# A nanobody against the helical face of a bacterial toxin

A tryptophan juts from a helix at the heart of this site, with hydrophobic side chains and glutamates nearby. The target is a toxin, or possibly one domain of it, from Pseudomonadota.

Target sequence: MHFDRYQLTPLAEADLEEIWVYTLREWSLDQANSYIHDVIDAFEGLKDGSKRGRPTDIRAGYFKYAVGSHVIYFQEQGKNLLVIRVLHGRMDVTRHL

Starting nanobody: DVQLVESGGGLVQPGGSLRLSCAASGDIFVVIRMGWYRQAPGKQRELVATILFPDLTRYADSVKGRFTISRDNAKNTVYLQMNSLRPEDTAVYYCNARVVNRNLTVNDYWGQGTLVTVSS

Here is the predicted structure of the unmutated complex.
């Protein structure tokens, strides 16, 4: 599927901020920047169709895509891809979606 | 400590444009996010726009398509280009930044605000 754009919810923005700060504190600024670029590349790939998400069983209309240690949860809104959350793969998604 | 200094406010006619700037200085290791909020008399402060990294922006519905947020990471400066201004945009505009300080703590900071008046 090809989209014209992607957008992040406020919660997804907060998720990226937390991921970046965590990685900065645990490793380095360079590693934090590199990891966040991998996540952004996944957003771009989902937008242009080079990466495909899978339906999630948790909520109808939600899709997921794994990148690194995290899972991108998103919805399709016509030609707009809406990133809902970016959660660690071991999180209980029922509490965060 | 960290200071945010807004500039670029003023009086402008409806349909006009202004560009706001906000520079962050002080105890900064890196700036995570910058944004603009506004508060009109008698109303609560509301989000206008935020920017996380150069490509990740979010806008209030009321300004979408008219306002553009951008940042210059080398200067720790955020900009708000405001086009097609309306009387309803009249407010004090506040800069906000989420900063990693040099001791690696995370704190939010606010500027003192710059007044934008849109009037005939």

Numbering runs sequentially along each chain, without an antibody scheme. All structures here are models, and every effect on binding is an estimate that no experiment has checked.

Initially, the nanobody's V30 and I32 in CDR1 and F53 in CDR2 surround that tryptophan, W20. Its R33 and R98 form salt bridges with target E17, and its R58 with target E13. Mutations always refer to the nanobody, and each variant is built on and compared with the best design so far.

## Around the glutamates and the tryptophan

What happens with T50I, L52T, R58Y and V100T together? Computed binding goes down sharply. The model cannot place this variant reliably, so only the old contacts offer clues. Tyrosine cannot reproduce R58's salt bridge to target E13, and the threonines offer less hydrophobic surface where L52 met target E17 and V100 met target L24.

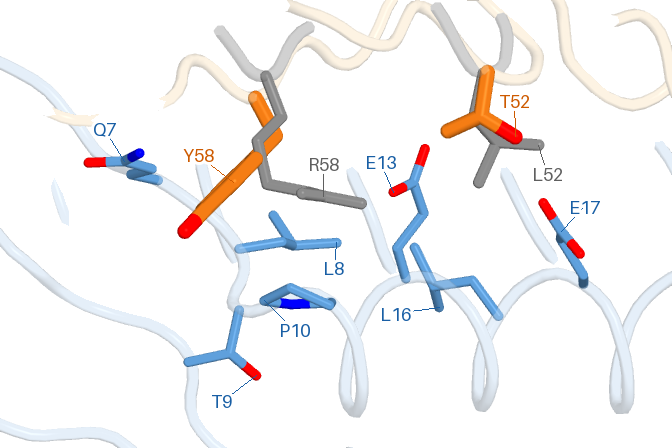
R58Y and L52T near target P10, E13 and E17, with old side chains gray, new ones orange and target residues blue. Dashes in these pictures mark polar contacts in a single prediction; a bond that most other predictions lack is treated as absent in the text.

How about V30T and I32A in CDR1? The pair is predicted to be neutral and is not kept. Alanine still touches target W20 but loses E17 and V21, while threonine reaches target L29 as well as W20. Extra packing by the nanobody's F29 and V100 may offset the loss.

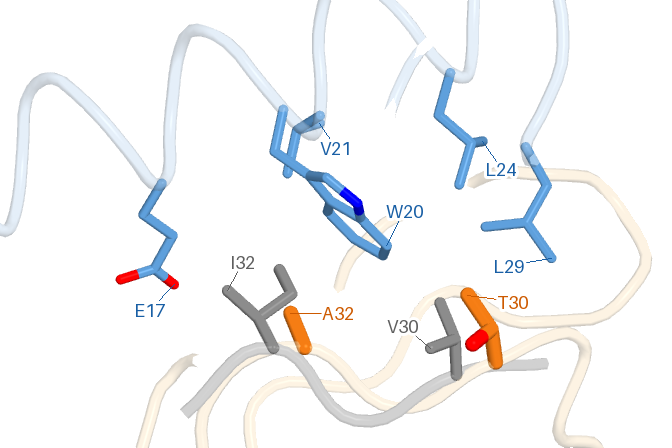
V30T and I32A beside target E17, W20, V21 and L29.

What do F29W, R33S, F53R and L104V do? The variant ranks far lower, with no dependable binding geometry. Serine removes a charge that paired with target E17, and arginine puts one where F53 lay against target W20 and I36. Either could contribute, but neither is tested alone.

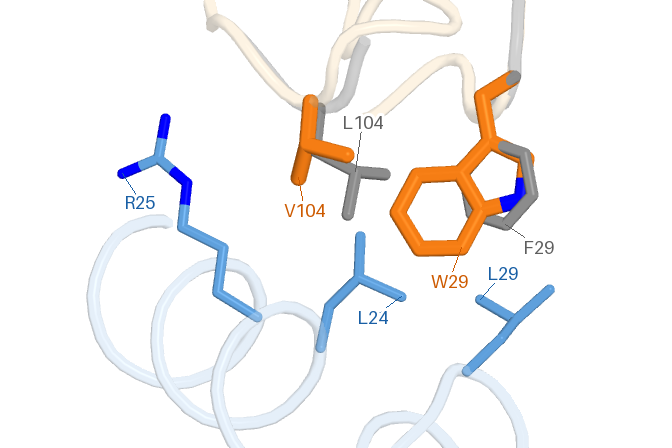
L104V and F29W, laid onto the earlier design's pose, near target L24, R25 and L29.

Suppose we combine V31L, T50S, R58L and V100F? Predicted affinity is much lower, and the placement is uncertain. V31 and T50 only grazed the toxin, so likelier causes are the missing charge opposite target E13 or the bulky ring introduced beside target L24.

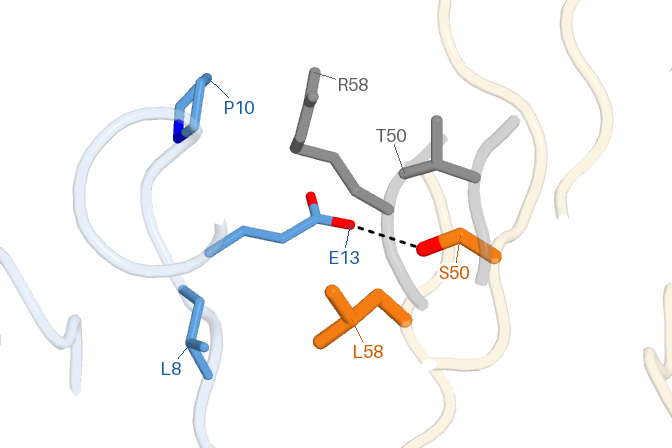
R58L and T50S with target L8, P10 and E13.

What would you expect from R33D, L52W, L56M and T57K? They are predicted to be strongly deleterious. No trustworthy complex emerges, but aspartate at 33 would plausibly repel target E17, the arginine's former partner, and tryptophan at 52 might crowd the same spot.

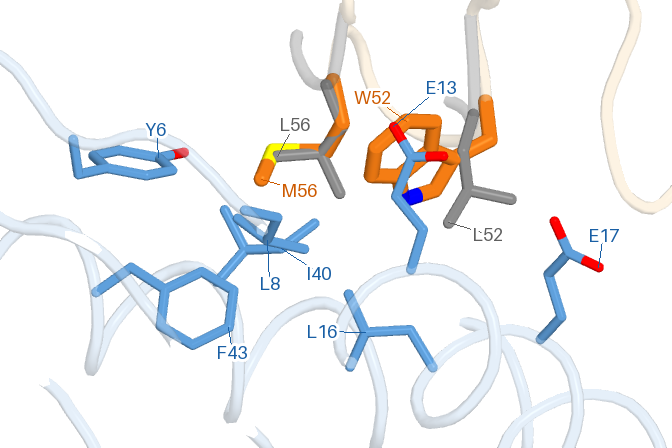
L52W and L56M, superimposed on the earlier design's pose, near target Y6, E13, E17 and I40.

## CDR2 and its neighbors

How does CDR2 respond to two prolines, F53P and T57P? Computed binding is about unchanged, so the starting design stays. Proline at 53 retains target W20 and trades I36 for E17, while position 57 makes no lasting contact either way. The nanobody's F29 leaves target L24, but P54 now meets target N33 and D55 hydrogen-bonds to target H37, which may compensate.

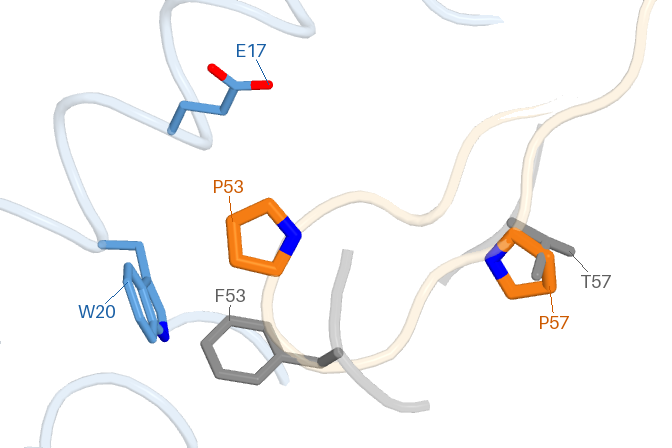
F53P and T57P near target E17 and W20, with the old binder laid onto the new pose.

And I32F with L52K? This pair is expected to hurt badly. Both original residues rested against target E17, so a lysine might seem a natural partner. Crowding by phenylalanine or the cost of burying a charge could outweigh that attraction, though the modeled complex is too uncertain to tell.

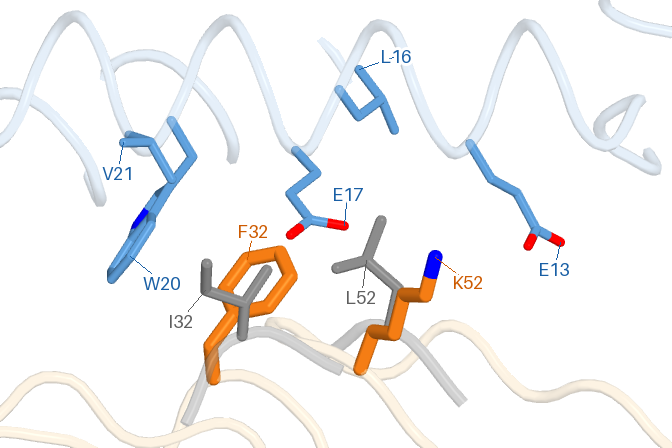
I32F and L52K beside target E13, E17, W20 and V21.

What about L52M with D55R? Predicted affinity is much higher, making this the best design so far. Methionine keeps leucine's contact with target E17 and extends to E13. D55 had no consistent partner, whereas arginine lies against target I40 and forms a salt bridge with D41. Reversing the charge near that acidic residue probably helps, although the two mutations share the credit.

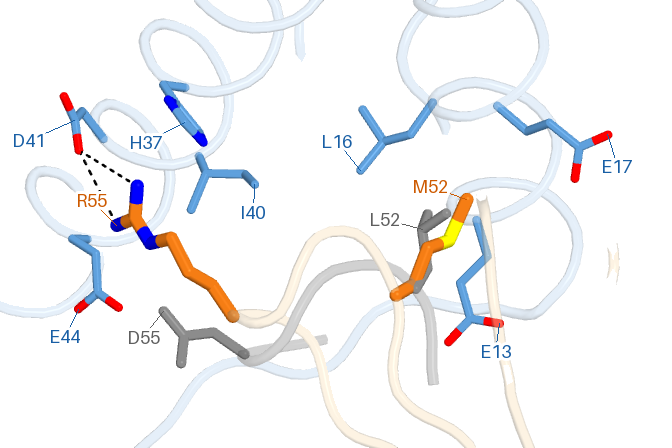
L52M and D55R with target E13, E17, I40 and D41.

Where do F29N, V30P, F53D and R55G take that design? Computed binding drops steeply. Asparagine loses target L24, while proline keeps W20. Aspartate hydrogen-bonds to target H37 but abandons the L16, W20 and I36 patch, and glycine swaps the salt bridge with target D41 for a backbone hydrogen bond to Y6. The new polar contacts apparently cannot repay those losses.

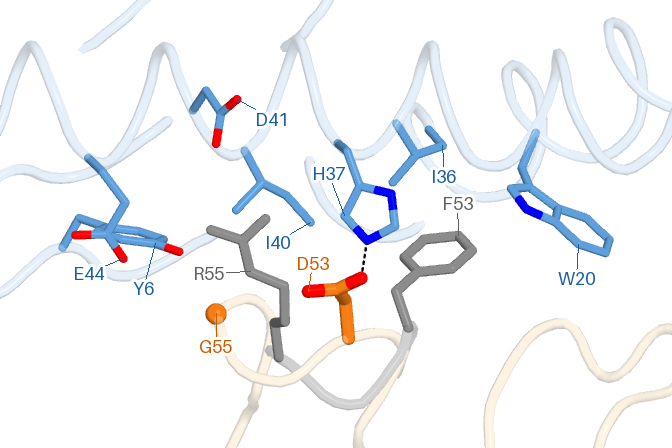
F53D and R55G among target Y6, W20, I36, H37 and D41.

## The acidic patch and the adjoining strand

What follows from R58N and R98H? The variant ranks lower. Asparagine still engages target E13 and histidine target E17, but through hydrogen bonds in place of salt bridges. The partners are the same, which suggests that positive charge matters at one or both positions.

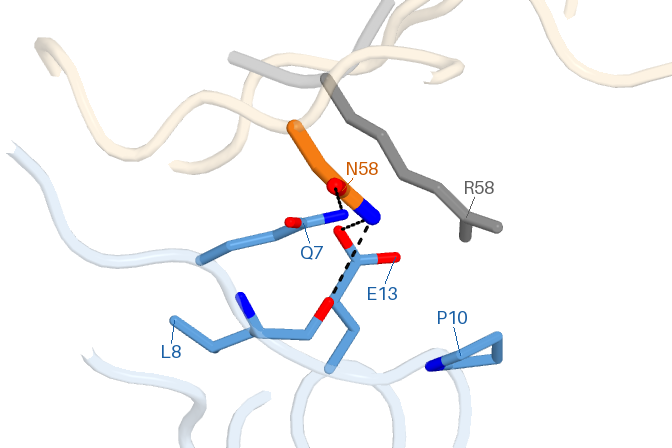
R58N near target L8, P10 and E13.

How do L56P and L104I fare? They are expected to hurt severely, and the model finds no convincing fit. L56 covered target Y6, L8 and I40, and proline could both shrink that contact and bend the loop. L104 bonded to target R25 through backbone, so the effect of its side chain is harder to judge.

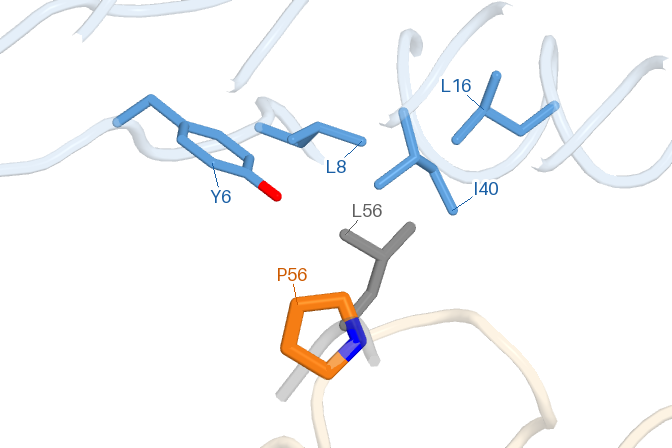
L56P beside target Y6, L8, L16 and I40.

What if F53R is paired with R58E? Predicted affinity is far lower, with no reliable arrangement to inspect. Glutamate would face the like charge of target E13, and arginine would sit against hydrophobic target L16, W20 and I36. Both are plausible mismatches.

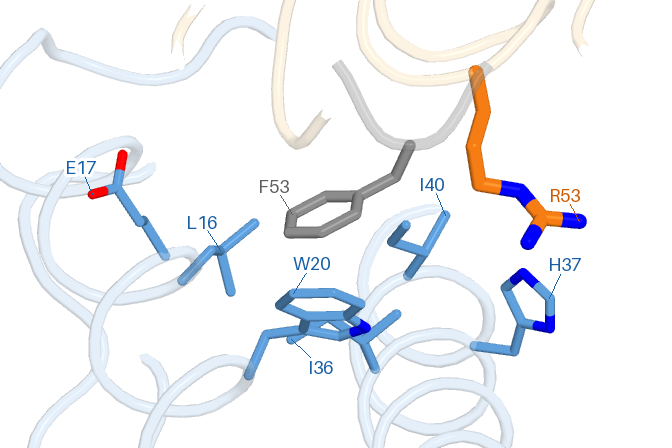
F53R, placed on the earlier design's pose, near target L16, W20 and I36.

## The rims and the hydrophobic center

What comes of F29L, I32V, R55K and L56N? This combination ranks much lower. Valine preserves contact with target E17 and W20, but leucine only brushes target L24 and L29. Lysine pairs with target E44 instead of D41 and leaves I40, while asparagine keeps only target L8, losing Y6 and I40. Uncovering that hydrophobic surface may be the main cost.

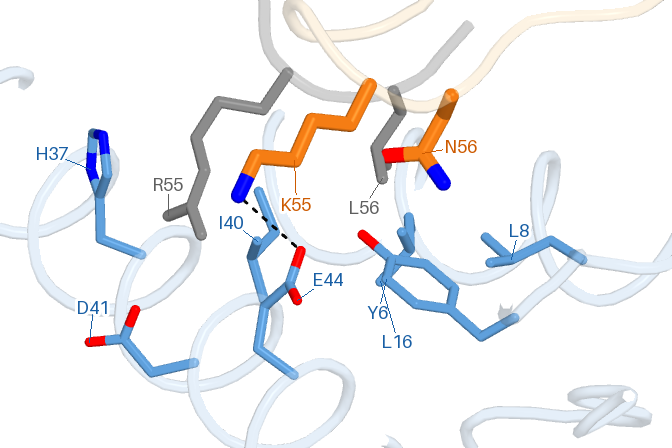
L56N and R55K with target Y6, L8, I40, D41 and E44.

What is your guess for V30S and T57I? Computed binding goes up, and both are carried forward. Serine touches target W20 as valine did, and position 57 still has no stable partner, so the local contacts do not explain the gain. It may be indirect: the nanobody's R55 now hydrogen-bonds to target H37, and its R58 to the backbone of target L8.

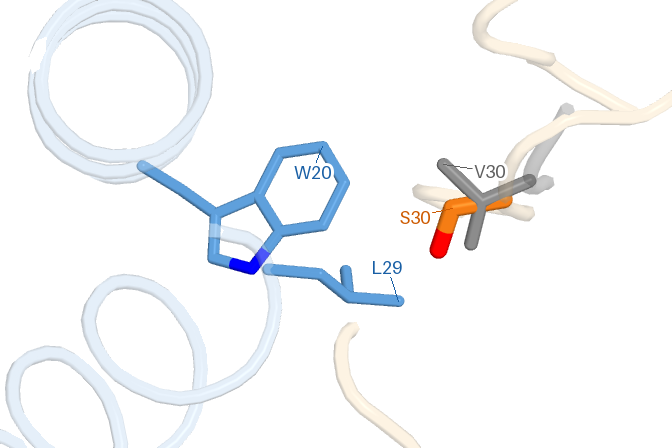
V30S beside target W20 and L29.

How about F29L, P54G, L56I and L104K? The set is predicted to be beneficial and becomes the best design so far. Leucine retains target L24 but loses target L29, and isoleucine holds target L8 and I40 while releasing Y6. Lysine adds packing to the backbone hydrogen bond with target R25. Glycine, like the proline before it, has no steady contact, but may let CDR2 settle, since F53 now reaches target I40 and R58 target P10.

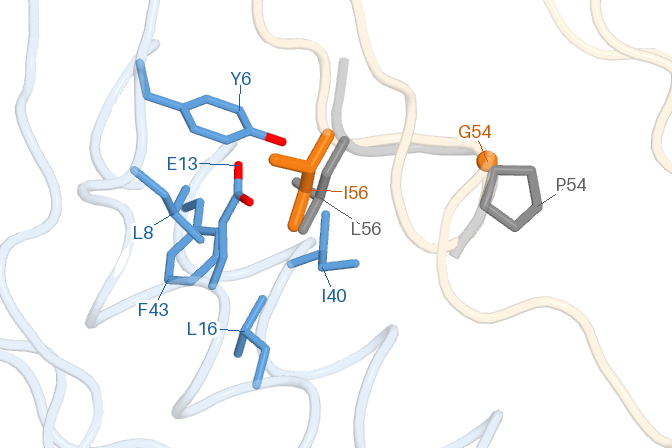
L56I and P54G near target Y6, L8 and I40.

What do M52R, F53W, R55Y and V106Y bring? Predicted affinity falls a long way. Arginine gains salt bridges to target E13 and E17, and tyrosine at 106 keeps target V21. However, tryptophan trades target I40 for E17, and tyrosine at 55 loses the salt bridge to target D41. Those losses, or crowding by larger side chains, may outweigh the added charge pairs.

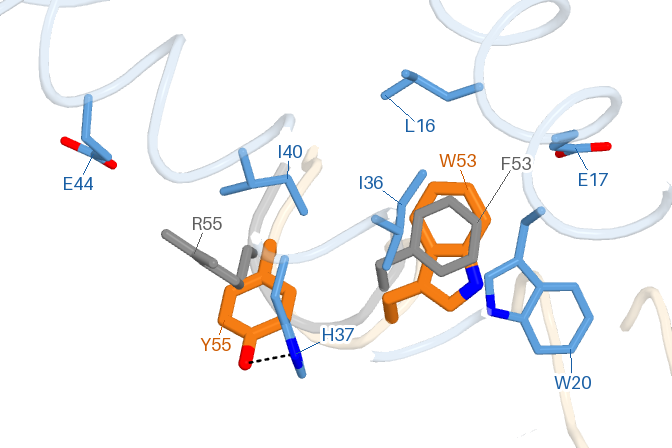
F53W and R55Y among target E17, W20, H37 and I40.

## The interface as a whole

The best design overall ranks far higher than the start and carries F29L, V30S, L52M, P54G, D55R, L56I, T57I and L104K.

Its sequence: DVQLVESGGGLVQPGGSLRLSCAASGDILSVIRMGWYRQAPGKQRELVATIMFGRIIRYADSVKGRFTISRDNAKNTVYLQMNSLRPEDTAVYYCNARVVNRNKTVNDYWGQGTLVTVSS

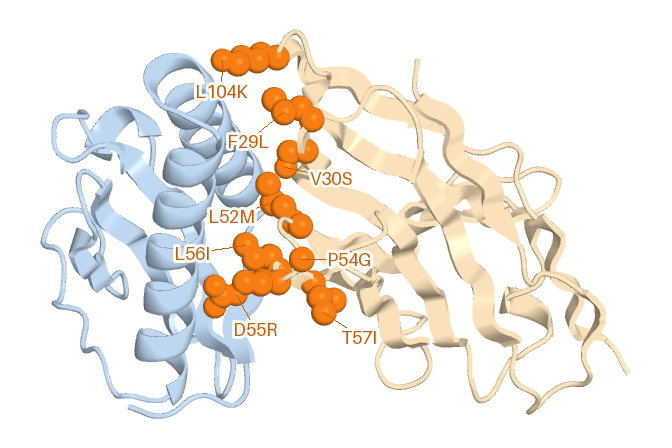
The whole final complex, with the target pale blue, the binder pale orange and side chains that differ from the start as orange spheres.

So what does this toxin want from a binder? The predictions favor hydrophobic packing bordered by well-placed positive charges. In the center, the binder's F53 covers target L16, W20, I36 and I40, its I56 meets target L8 and I40, and its flexible M52 lies along target E13 and E17. Modestly sized side chains at binder positions 30, 32 and 100 surround target W20. Arginines at 55, 58 and 98 pair with target D41, E13 and E17, respectively.

Because mutations always come in groups, the cautions are inferences. The predictions favor keeping those arginines and the binder's R33, and avoiding charge at 53, proline or asparagine at 56, and bulky rings at 32, 52 or 100. They also favor judging the interface as a whole, since a variant can gain salt bridges and still rank far lower.